# Shaping an antibody against a Paenibacillus N-acetyltransferase

The target is an N-acetyltransferase from Paenibacillus, or possibly one domain of it. The binding site spans helices, loops and strands, mixing hydrophobic patches with charged side chains.

The target sequence: MMRQIPLDDVQAVLELLALQTTAYLVEAGLIGYKDIPPLRDSPLTLRCSKETFTGYYVNDREEGREELAGAIAWEEKGTELTITRMMVHSRHFRQGIASALIRHALTTNPQAGRFVVSTGEANLPAVRLYEKFGFHRTGKRTIAPSIALVTFEKIRGIQ

The starting binder, an antibody Fv: VH: QVQLVQSGAEVKKPGASVKVSCKASGYTFTDFNIHWVRQAPGQGLEWMGWINPYNGITNFAQIFQGRVTLTRDTSISTAYMDLNRLKSDDTAVYYCARFPLFIGWGMEYGDPVWGAGTTVTVSS VL: DIQMTQSPSSLSASVGDRVTITCQASQDILKTLNWYQQQPGKAPKLLIYDASRLETGVPSRFSGSGSGTDFTFTISSLQPEDIGTYYCQQDYEDYTFGGGTKLEIK

Modelled complex:
């Protein structure tokens, strides 16, 4: 169901890009700001990424094939893990996929003592989701007039 | 190697304008904001503003609003700071800088990078 | 603009001493605060970001703490090469600096 997305597989990267475009267009709409970096990606920029991508796959009942319904990406720096991307395809909303992806990142990285994530301040669904998992606001940065990113942190073993 | 290379020293008279350039290399210019910070002789650091090179959006410290213009030319990876109506207390070293990004959206953490500074002297 | 009040403005200490510098923001900035070192004739160097995170390559004798409005920067055992001026900087809404702390070695 969940597995790492191989960035050296062209088909996997094309599927990831399609998911990413759909998911981040929703975030762009929620925050009122369209110039977010994931919407600038190409197959090449994703293939060259140093992030670890984990995909959430569901069965396509009509075709009997797996569909990439969501993904989470992260980078490690020492004992810190930064969740760099979180995406769920809009047709798979409200199925617990985002929660499953976050839980996966938290449980499969026991070496990490600190988790960090940022999202648009006006992306309330994402903000609430991270707070539900014990992330707390630690920062805020203006990226355009009235548009801000908020940063969250979770420290393992303190909550 | 990531670098910010600034234009040379300027000597100006009160009431004039100055344009300082900052050429970026070694990274994707449009991925990081360019900040401008100045330091008068014997004084502390003073943040002036930033520009997003991708879309040209700017943000300024209130004291500089209306006096500073920040622009860029993405074809040559260069940011510019124009300061007008110069006064003697605008004499300072002017830095451009790339501050670290702490973001999601697939952006890598970028190391902080500072230019070497451009001395602007305003004297009659 | 958010004002940053830094103290002390100057400080003289001996090698091996514990040095503490404080910074107060005019409003709640969460942990959105950085610490820089500037040595004479050089551009500033980032030491601490997000109040407490050590920048790569910075010695572990440097540390930071705090959130909200009150922040502390500490050098646990002062070394000769730590001479310079130290600045806090908030990056909550804009990027204002504190007034600086000039650190001298006795």
């Amino acid at each position: 169901m969940m597995r790492q997305i191989p960035l050296d597989d062209v088909q996997a990267v094309l599927e990831l890009l399609a998911l990413q475009t759909t998911a981040y267009l929703v975030e762009a709409g929620l925050i009122g700001y369209k110039d977010i970096p994931p919407l600038r990606d190409s197959p090449l920029t994703l293939r060259c990424s140093k992030e670890t991508f984990t995909g959430y796959y569901v069965n396509d009942r009509e075709e009997g094939r797996e569909e990439l319904a969501g993904a989470i990406a992260w980078e490690e720096k020492g004992t810190e893990l930064t969740i760099t991307r979180m995406m769920v395809h809009s047709r798979h909303f409200r199925q617990g996929i985002a929660s499953a992806l976050i839980r996966h990142a938290l449980t499969t990285n026991p070496q990490a003592g600190r988790f960090v994530v940022s999202t648009g301040e006006a992306n309330l669904p994402a903000v609430r989701l991270y707070e539900k998992f014990g992330f707390h606001r630690t920062g805020k940065r203006t990226i355009a007039p009235s548009i801000a990113l908020v940063t969250f942190e979770k420290i393992r073993g303190i909550q | 190697q990531v670098q910010l290379v600034q234009s040379g020293a300027e000597v100006k008279k009160p009431g004039a304008s100055v344009k300082v350039s900052c050429k970026a290399s070694g990274y994707t210019f449009t991925d990081f904001n360019i900040h401008w910070v100045r330091q008068a002789p014997g004084q502390g650091l003073e943040w002036m503003g930033w520009i997003n090179p991708y879309n040209g959006i700017t943000n300024f410290a209130q004291i500089f609003q209306g006096r500073v213009t920040l622009t860029r030319d993405t074809s040559i990876s260069t940011a510019y700071m124009d300061l007008n109506r110069l006064k003697s207390d605008d004499t300072a070293v002017y830095y451009c800088a790339r501050f670290p990004l702490f973001i999601g959206w697939g952006m890598e953490y970028g190391d902080p990078v500072w230019g070497a500074g451009t001395t602007v002297t305003v004297s009659s | 603009d958010i004002q940053m009040t830094q103290s002390p403005s100057s400080l003289s200490a001996s090698v091996g001493d514990r040095v503490t510098i404080t910074c107060q923001a005019s409003q709640d900035i969460l942990k959105t605060l950085n610490w820089y070192q500037q040595q004479p004739g050089k551009a500033p160097k980032l030491l601490i970001y997000d109040a407490s995170r050590l920048e790569t390559g910075v010695p572990s004798r440097f540390s930071g703490s705090g959130s909200g409005t009150d922040f502390t920067f500490t050098i646990s055992s002062l070394q000769p090469e730590d001479i310079g001026t130290y600045y806090c900087q908030q990056d909550y809404e804009d990027y204002t600096f504190g007034g600086g702390t000039k650190l001298e070695i006795k």

No experiments stand behind these results: every structure and binding effect is a computational prediction. Numbering runs sequentially along each chain rather than by an antibody scheme. Binder residues carry VH or VL, and unprefixed residues belong to the target. Each mutant is made from, and compared with, the working design, the best one so far.

## 1. What does VL L30F + VL R53H do?

This mutant is expected to hurt binding. In CDR-L1, VL F30 keeps the leucine's contact with T138 but trades G139 for R137. In CDR-L2, VL H53 gives up a salt bridge to E80 and hydrogen-bonds to R114, which also gains a salt bridge from VL D50. The lost charge pair may outweigh the gains, though neither change is tested alone.

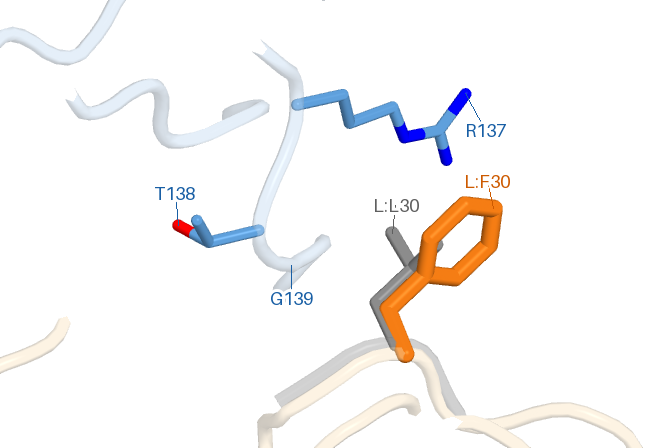
VL L30F beside R137, T138 and G139, with the old side chain gray, the new one orange and target residues blue. Dashes in these pictures mark polar contacts in a single prediction; the discussion ignores those that don't recur across predictions.

## 2. How does VH N55D + VL R53N fare?

The pair is expected to hurt badly. VH N55, in CDR-H2, normally hydrogen-bonds to Y33 and D35. The mutant cannot be placed reliably on the target, so its contacts are unknown. Plausibly, aspartate repels D35, while neutral VL N53 cannot replace the salt bridge to E80.

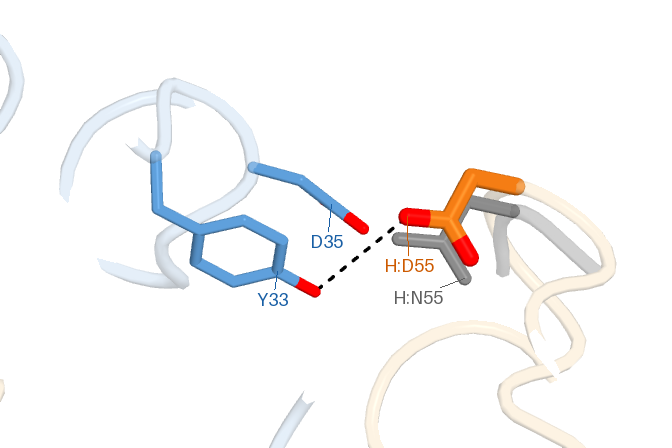
VH N55D with target residues Y33 and D35.

## 3. What about VH N55H + VL Y92Q?

These changes are expected to hurt a great deal. VH H55 keeps the hydrogen bond to Y33 but merely rests against D35. In CDR-L3, VL Q92 still touches K140 and adds a backbone hydrogen bond with T142. Elsewhere, VH I57 loses A144 and VH W105 loses Y24, suggesting that the disturbance spreads.

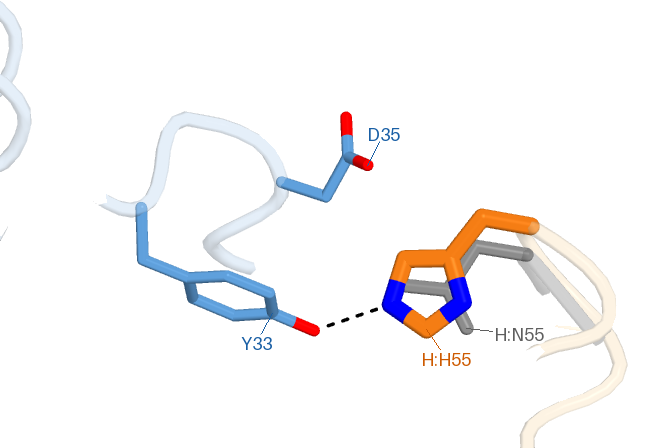
VH N55H beside Y33 and D35.

## 4. What follows from VH T30D + VL L30S?

The combination is expected to hurt severely. VH T30, in CDR-H1, only grazes R40, whereas VL L30 lies against T138 and G139. Serine may be too small to cover that strand, but the mutant has no dependable modelled placement to confirm this.

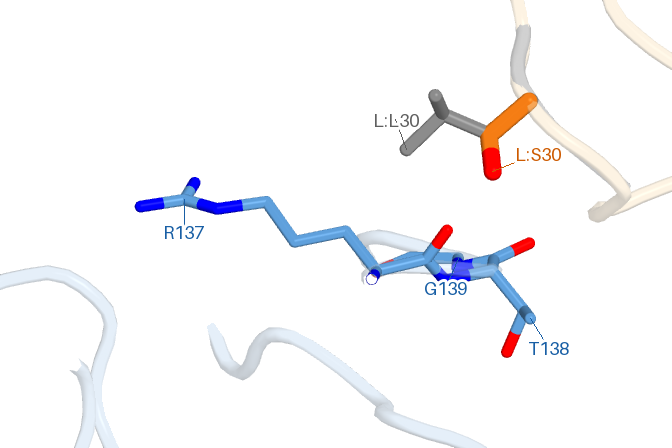
VL L30S, overlaid on the working design's pose, near R137, T138 and G139.

## 5. How does VH I57L + VL L30Y compare?

It is expected to hurt. VL Y30 adds R137 to the leucine's contacts with T138 and G139. In CDR-H2, however, the isoleucine's contact with A144 fades, and VH L57 only brushes Y33, A144 and P145. Moving a side-chain branch may cost more than the added ring returns.

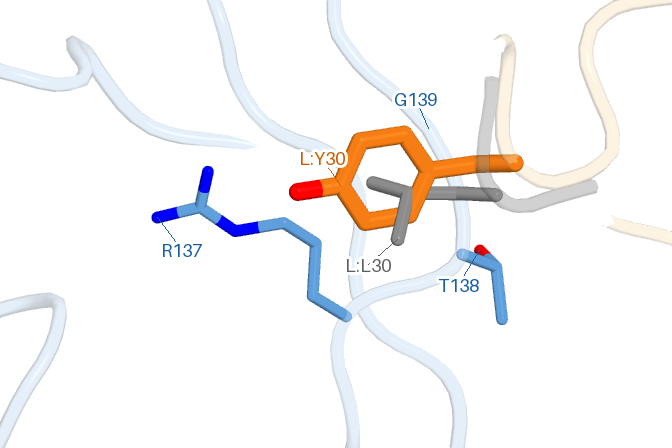
VL L30Y next to R137, T138 and G139.

## 6. What happens with VH T30N + VL L30S?

This pairing is expected to hurt considerably. VH N30 remains at the fringe of R40, while VL S30 keeps T138 but loses G139. A salt bridge forms between VL E93 and K140, and another breaks between VL D50 and R141. Both mutants containing VL S30 fare poorly, which casts suspicion on the serine without isolating it.

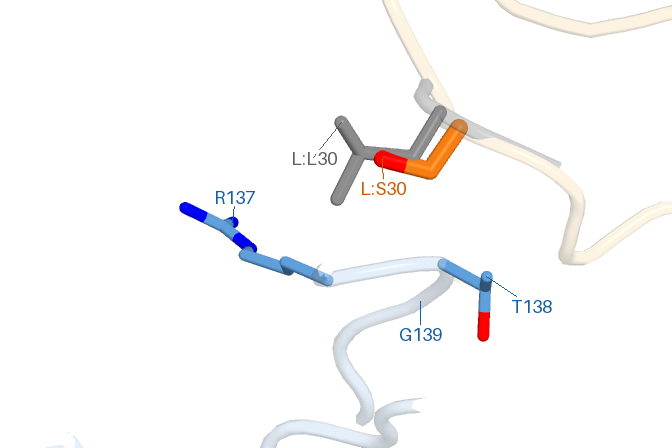
VL L30S beside R137, T138 and G139.

## 7. Where does VH F102V + VL D94L lead?

The changes are expected to help, and both enter the working design. In CDR-H3, VH V102 retains the phenylalanine's contact with R141 and adds L149, a natural partner for a compact hydrophobic side chain. In CDR-L3, VL L94 lightly touches T142, where aspartate had no lasting contact. Either change could supply the benefit.

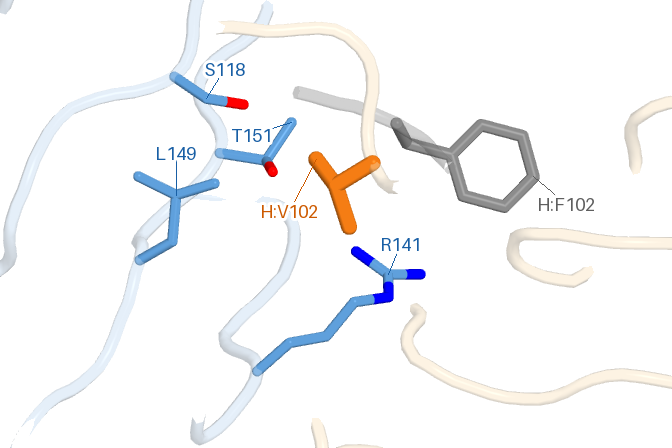
VH F102V among S118, R141, L149 and T151.

## 8. What is the effect of VH T58A + VH G104V?

Together they are expected to hurt sharply. VH G104 only skims T84, while valine reaches S118 and L149, and neighboring VH I103 gains T84. In CDR-H2, VH A58 loses a faint contact with P145, and VH I57 comes away from A144. The loosening of CDR-H2 may outweigh the added packing.

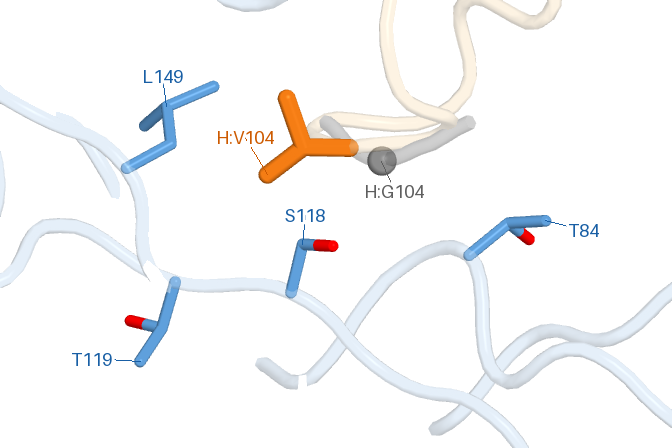
VH G104V among T84, S118, T119 and L149.

## 9. How about VH V102F + VL K31Y + VL L94P?

This trio is expected to hurt substantially. The restored VH F102 merely grazes S118, where valine met R141 and L149. VL Y31 preserves the lysine's backbone hydrogen bond with T138, but VL P94 loses the light touch on T142. VL T32 also drops its hydrogen bond to the K140 backbone, hinting at a poorer fit across both chains.

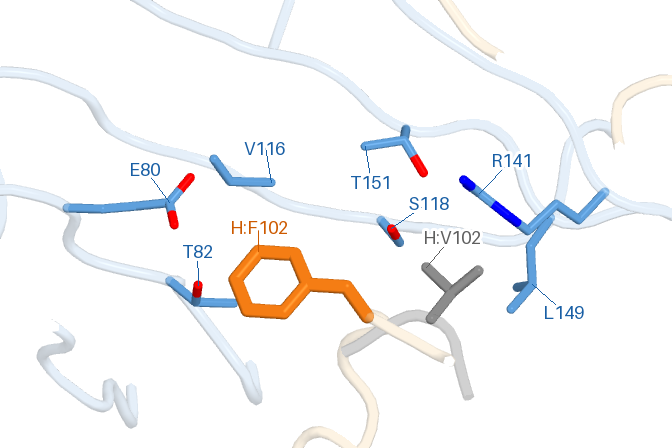
VH V102F with nearby target residues, including S118, R141 and L149.

## 10. What does VH T58L + VL D50W bring?

The mutant is expected to hurt binding greatly. VH L58 no longer reaches P145. In CDR-L2, VL W50 exchanges a salt bridge with R141 for contact with T151, and VL D91 stops nestling against R141. A bulky, neutral ring may suit the arginine's surroundings poorly, although VH T58 has now been replaced in two poor mutants.

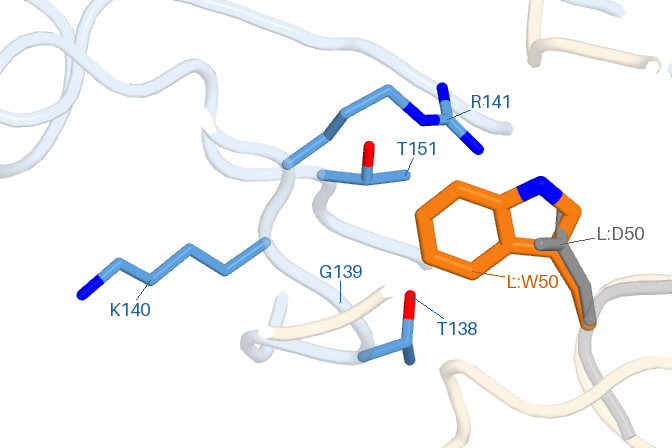
VL D50W near T138, G139, K140, R141 and T151.

## 11. What comes of VL D50K + VL D91A + VL Y92L?

These three are expected to hurt severely. In the working design, both aspartates form salt bridges with R141, and VL Y92 lies along K140. No trustworthy bound arrangement emerges for the mutant. Removing both acids and adding a lysine probably mismatches this positively charged patch.

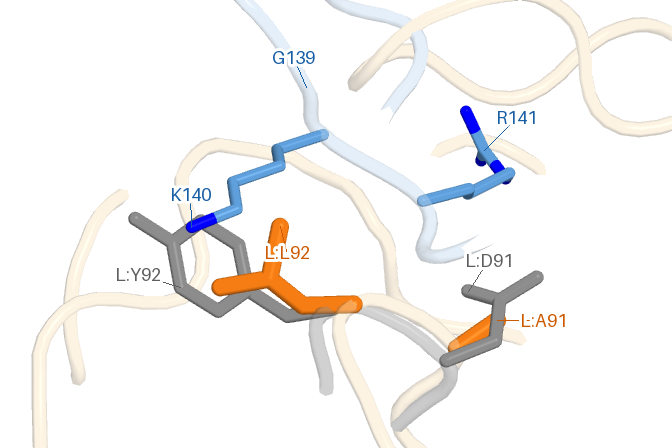
VL Y92L + VL D91A, overlaid on the working design's pose, near G139, K140 and R141.

## 12. How does VH P100R + VH L101G + VH G104V fare?

This CDR-H3 set is expected to help, and all three changes carry forward. VH positions 100 and 101 make no persistent target contact before or after. VH V104 again reaches S118 and L149, and VL R53 gains contact with R114.

The same valine appears in mutant 8 with the opposite outcome, so context matters. Removing a proline and adding a flexible glycine may help the loop accommodate it, or keeping VH T58 may make the difference.

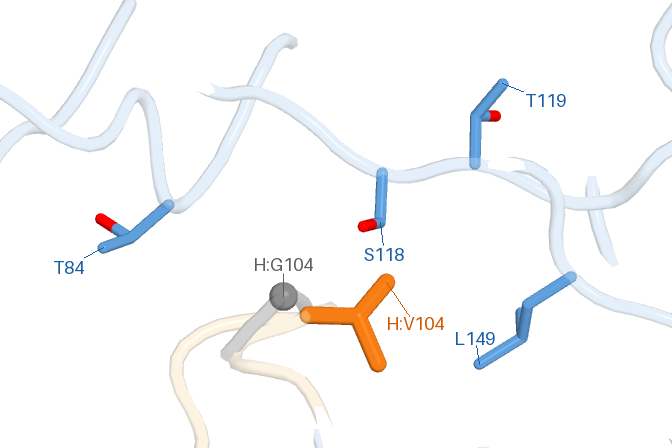
VH G104V beside T84, S118, T119 and L149.

## 13. What about VL R53K + VL D91N?

Binding is expected to stay about the same, so the working design stands. VL K53 keeps the salt bridge to E80 and adds one to E153. VL N91 loses its bridge to R141, and VL K31 loses packing with T138. The gains and losses may simply cancel.

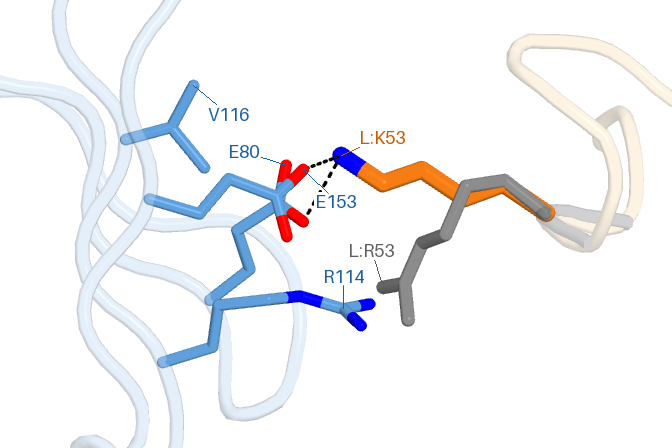
VL R53K among E80, R114, V116 and E153.

## 14. What does VH I57M + VH G106T do?

The pair is expected to hurt badly. VH M57 keeps A144 and adds Y33. VH T106, however, loses the glycine's backbone hydrogen bond with T84, and VH W105 loses its own bond to that residue. Glycine can adopt backbone shapes that branched threonine resists, which may explain why the pairing comes apart.

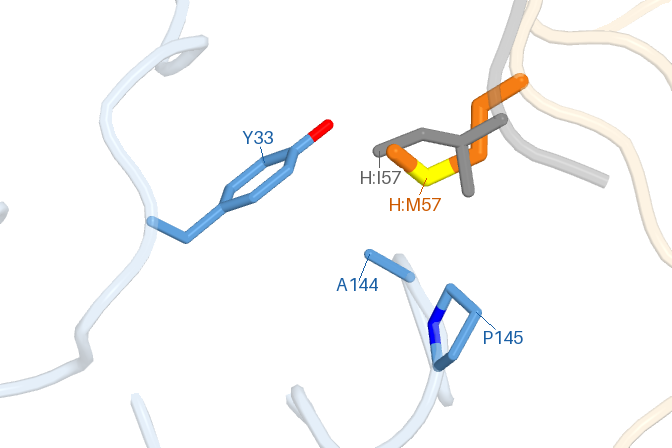
VH I57M beside Y33, A144 and P145.

## 15. What happens with VH V102P + VH I103G + VL T32N?

These changes are expected to hurt. VH P102 contacts L149 in place of R141, and VH G103 lacks the side chain that rested on T82 and T84. In CDR-L1, VL N32 keeps the hydrogen bond to the K140 backbone but shifts from R141 to G139. VL D50 also loses its bridge to R141. Thinner packing overall is a plausible cause, even though VH Y109 picks up T82.

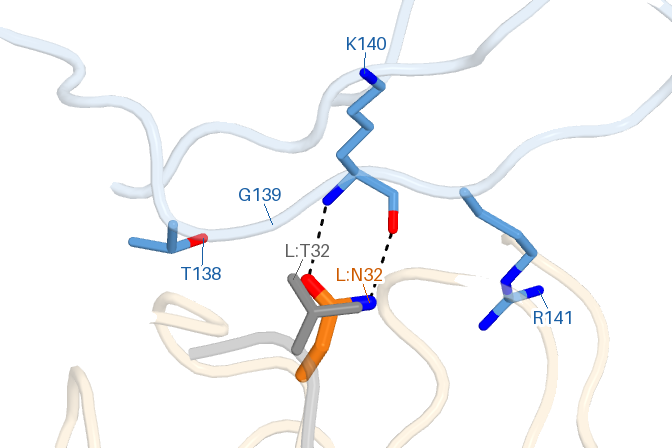
VL T32N alongside T138, G139, K140 and R141.

## 16. How does VH Y109D + VL T32S compare?

This mutant is expected to help and becomes the working design. VH position 109, in CDR-H3, has no stable target contact as either residue. The smaller VL S32 keeps its hydrogen bond to the K140 backbone but no longer leans on R141.

The benefit therefore looks indirect. VH R100 gains a backbone hydrogen bond to R141, VL E93 forms a salt bridge with K140, and VL L94 settles against T142. These apparently compensate for a lost bridge between VL D50 and R141.

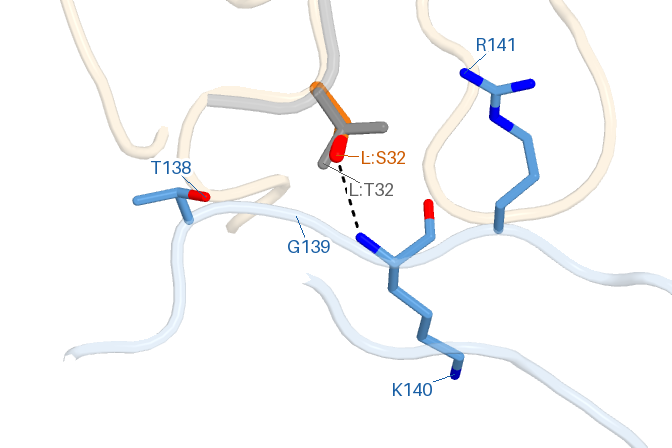
VL T32S alongside T138, G139, K140 and R141.

## 17. What follows from VH N52D + VH G101L?

The combination is expected to hurt. In CDR-H2, VH D52 keeps the asparagine's hydrogen bond to Y33, and the restored VH L101 only skims R141, as glycine does. VH I57 loses A144, but otherwise the contacts explain little.

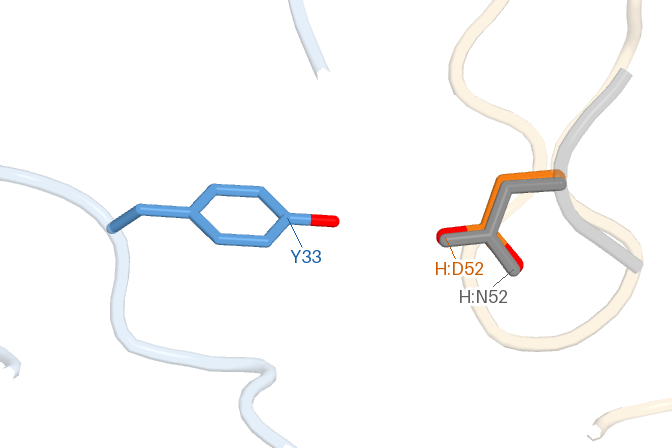
VH N52D next to Y33.

## What does this target want from a binder?

The best design is mutant 16, which is predicted to bind far better than the start. It carries VH P100R + VH L101G + VH F102V + VH G104V + VH Y109D + VL T32S + VL D94L.

Its sequence: VH: QVQLVQSGAEVKKPGASVKVSCKASGYTFTDFNIHWVRQAPGQGLEWMGWINPYNGITNFAQIFQGRVTLTRDTSISTAYMDLNRLKSDDTAVYYCARFRGVIVWGMEDGDPVWGAGTTVTVSS VL: DIQMTQSPSSLSASVGDRVTITCQASQDILKSLNWYQQQPGKAPKLLIYDASRLETGVPSRFSGSGSGTDFTFTISSLQPEDIGTYYCQQDYELYTFGGGTKLEIK

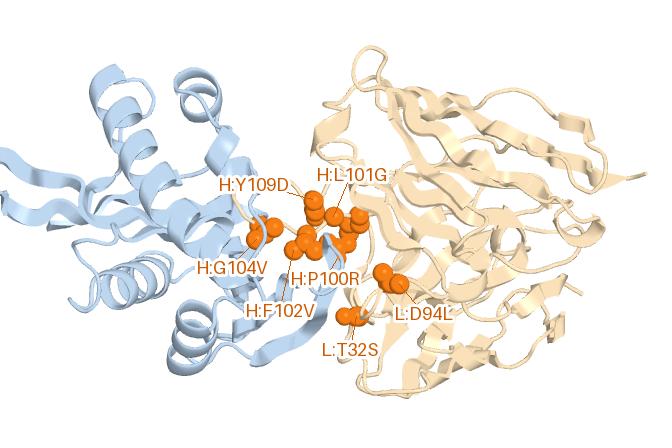
The whole final complex, with the target pale blue, the binder pale orange and side chains that differ from the start as orange spheres.

CDR-H3 forms the center of this confidently modelled interface. VH W105, never varied here, sits among Y24, E27, I31, I36, P37, P38, I143 and L149, and joins VH G106 in backbone pairing with T84. The predictions favor keeping that large aromatic and its glycine neighbor, preceded by branched hydrophobic residues at VH 102 to 104. Valine at VH 104 is favored only in the company of VH R100 and VH G101.

In CDR-H2, they favor neutral hydrogen-bonding asparagines at VH 52 and 55 facing the loop that holds Y33 and D35, with VH I57 against A144 and VH T58 retained. Across the interface, they favor VL L30 over T138 and G139, a small hydroxyl at VL 32, a positive charge at VL 53 for E80, and acidic partners for K140 and R141, supplied by VL E93 and VL D91.

The predictions disfavor mutants that break the backbone pairing with T84, loosen CDR-H2, shrink VL L30 to serine or strip both acids from around R141. A single salt bridge to R141 can apparently be traded away when other contacts compensate. Because every mutant combines changes, these preferences are best read as patterns across the interface.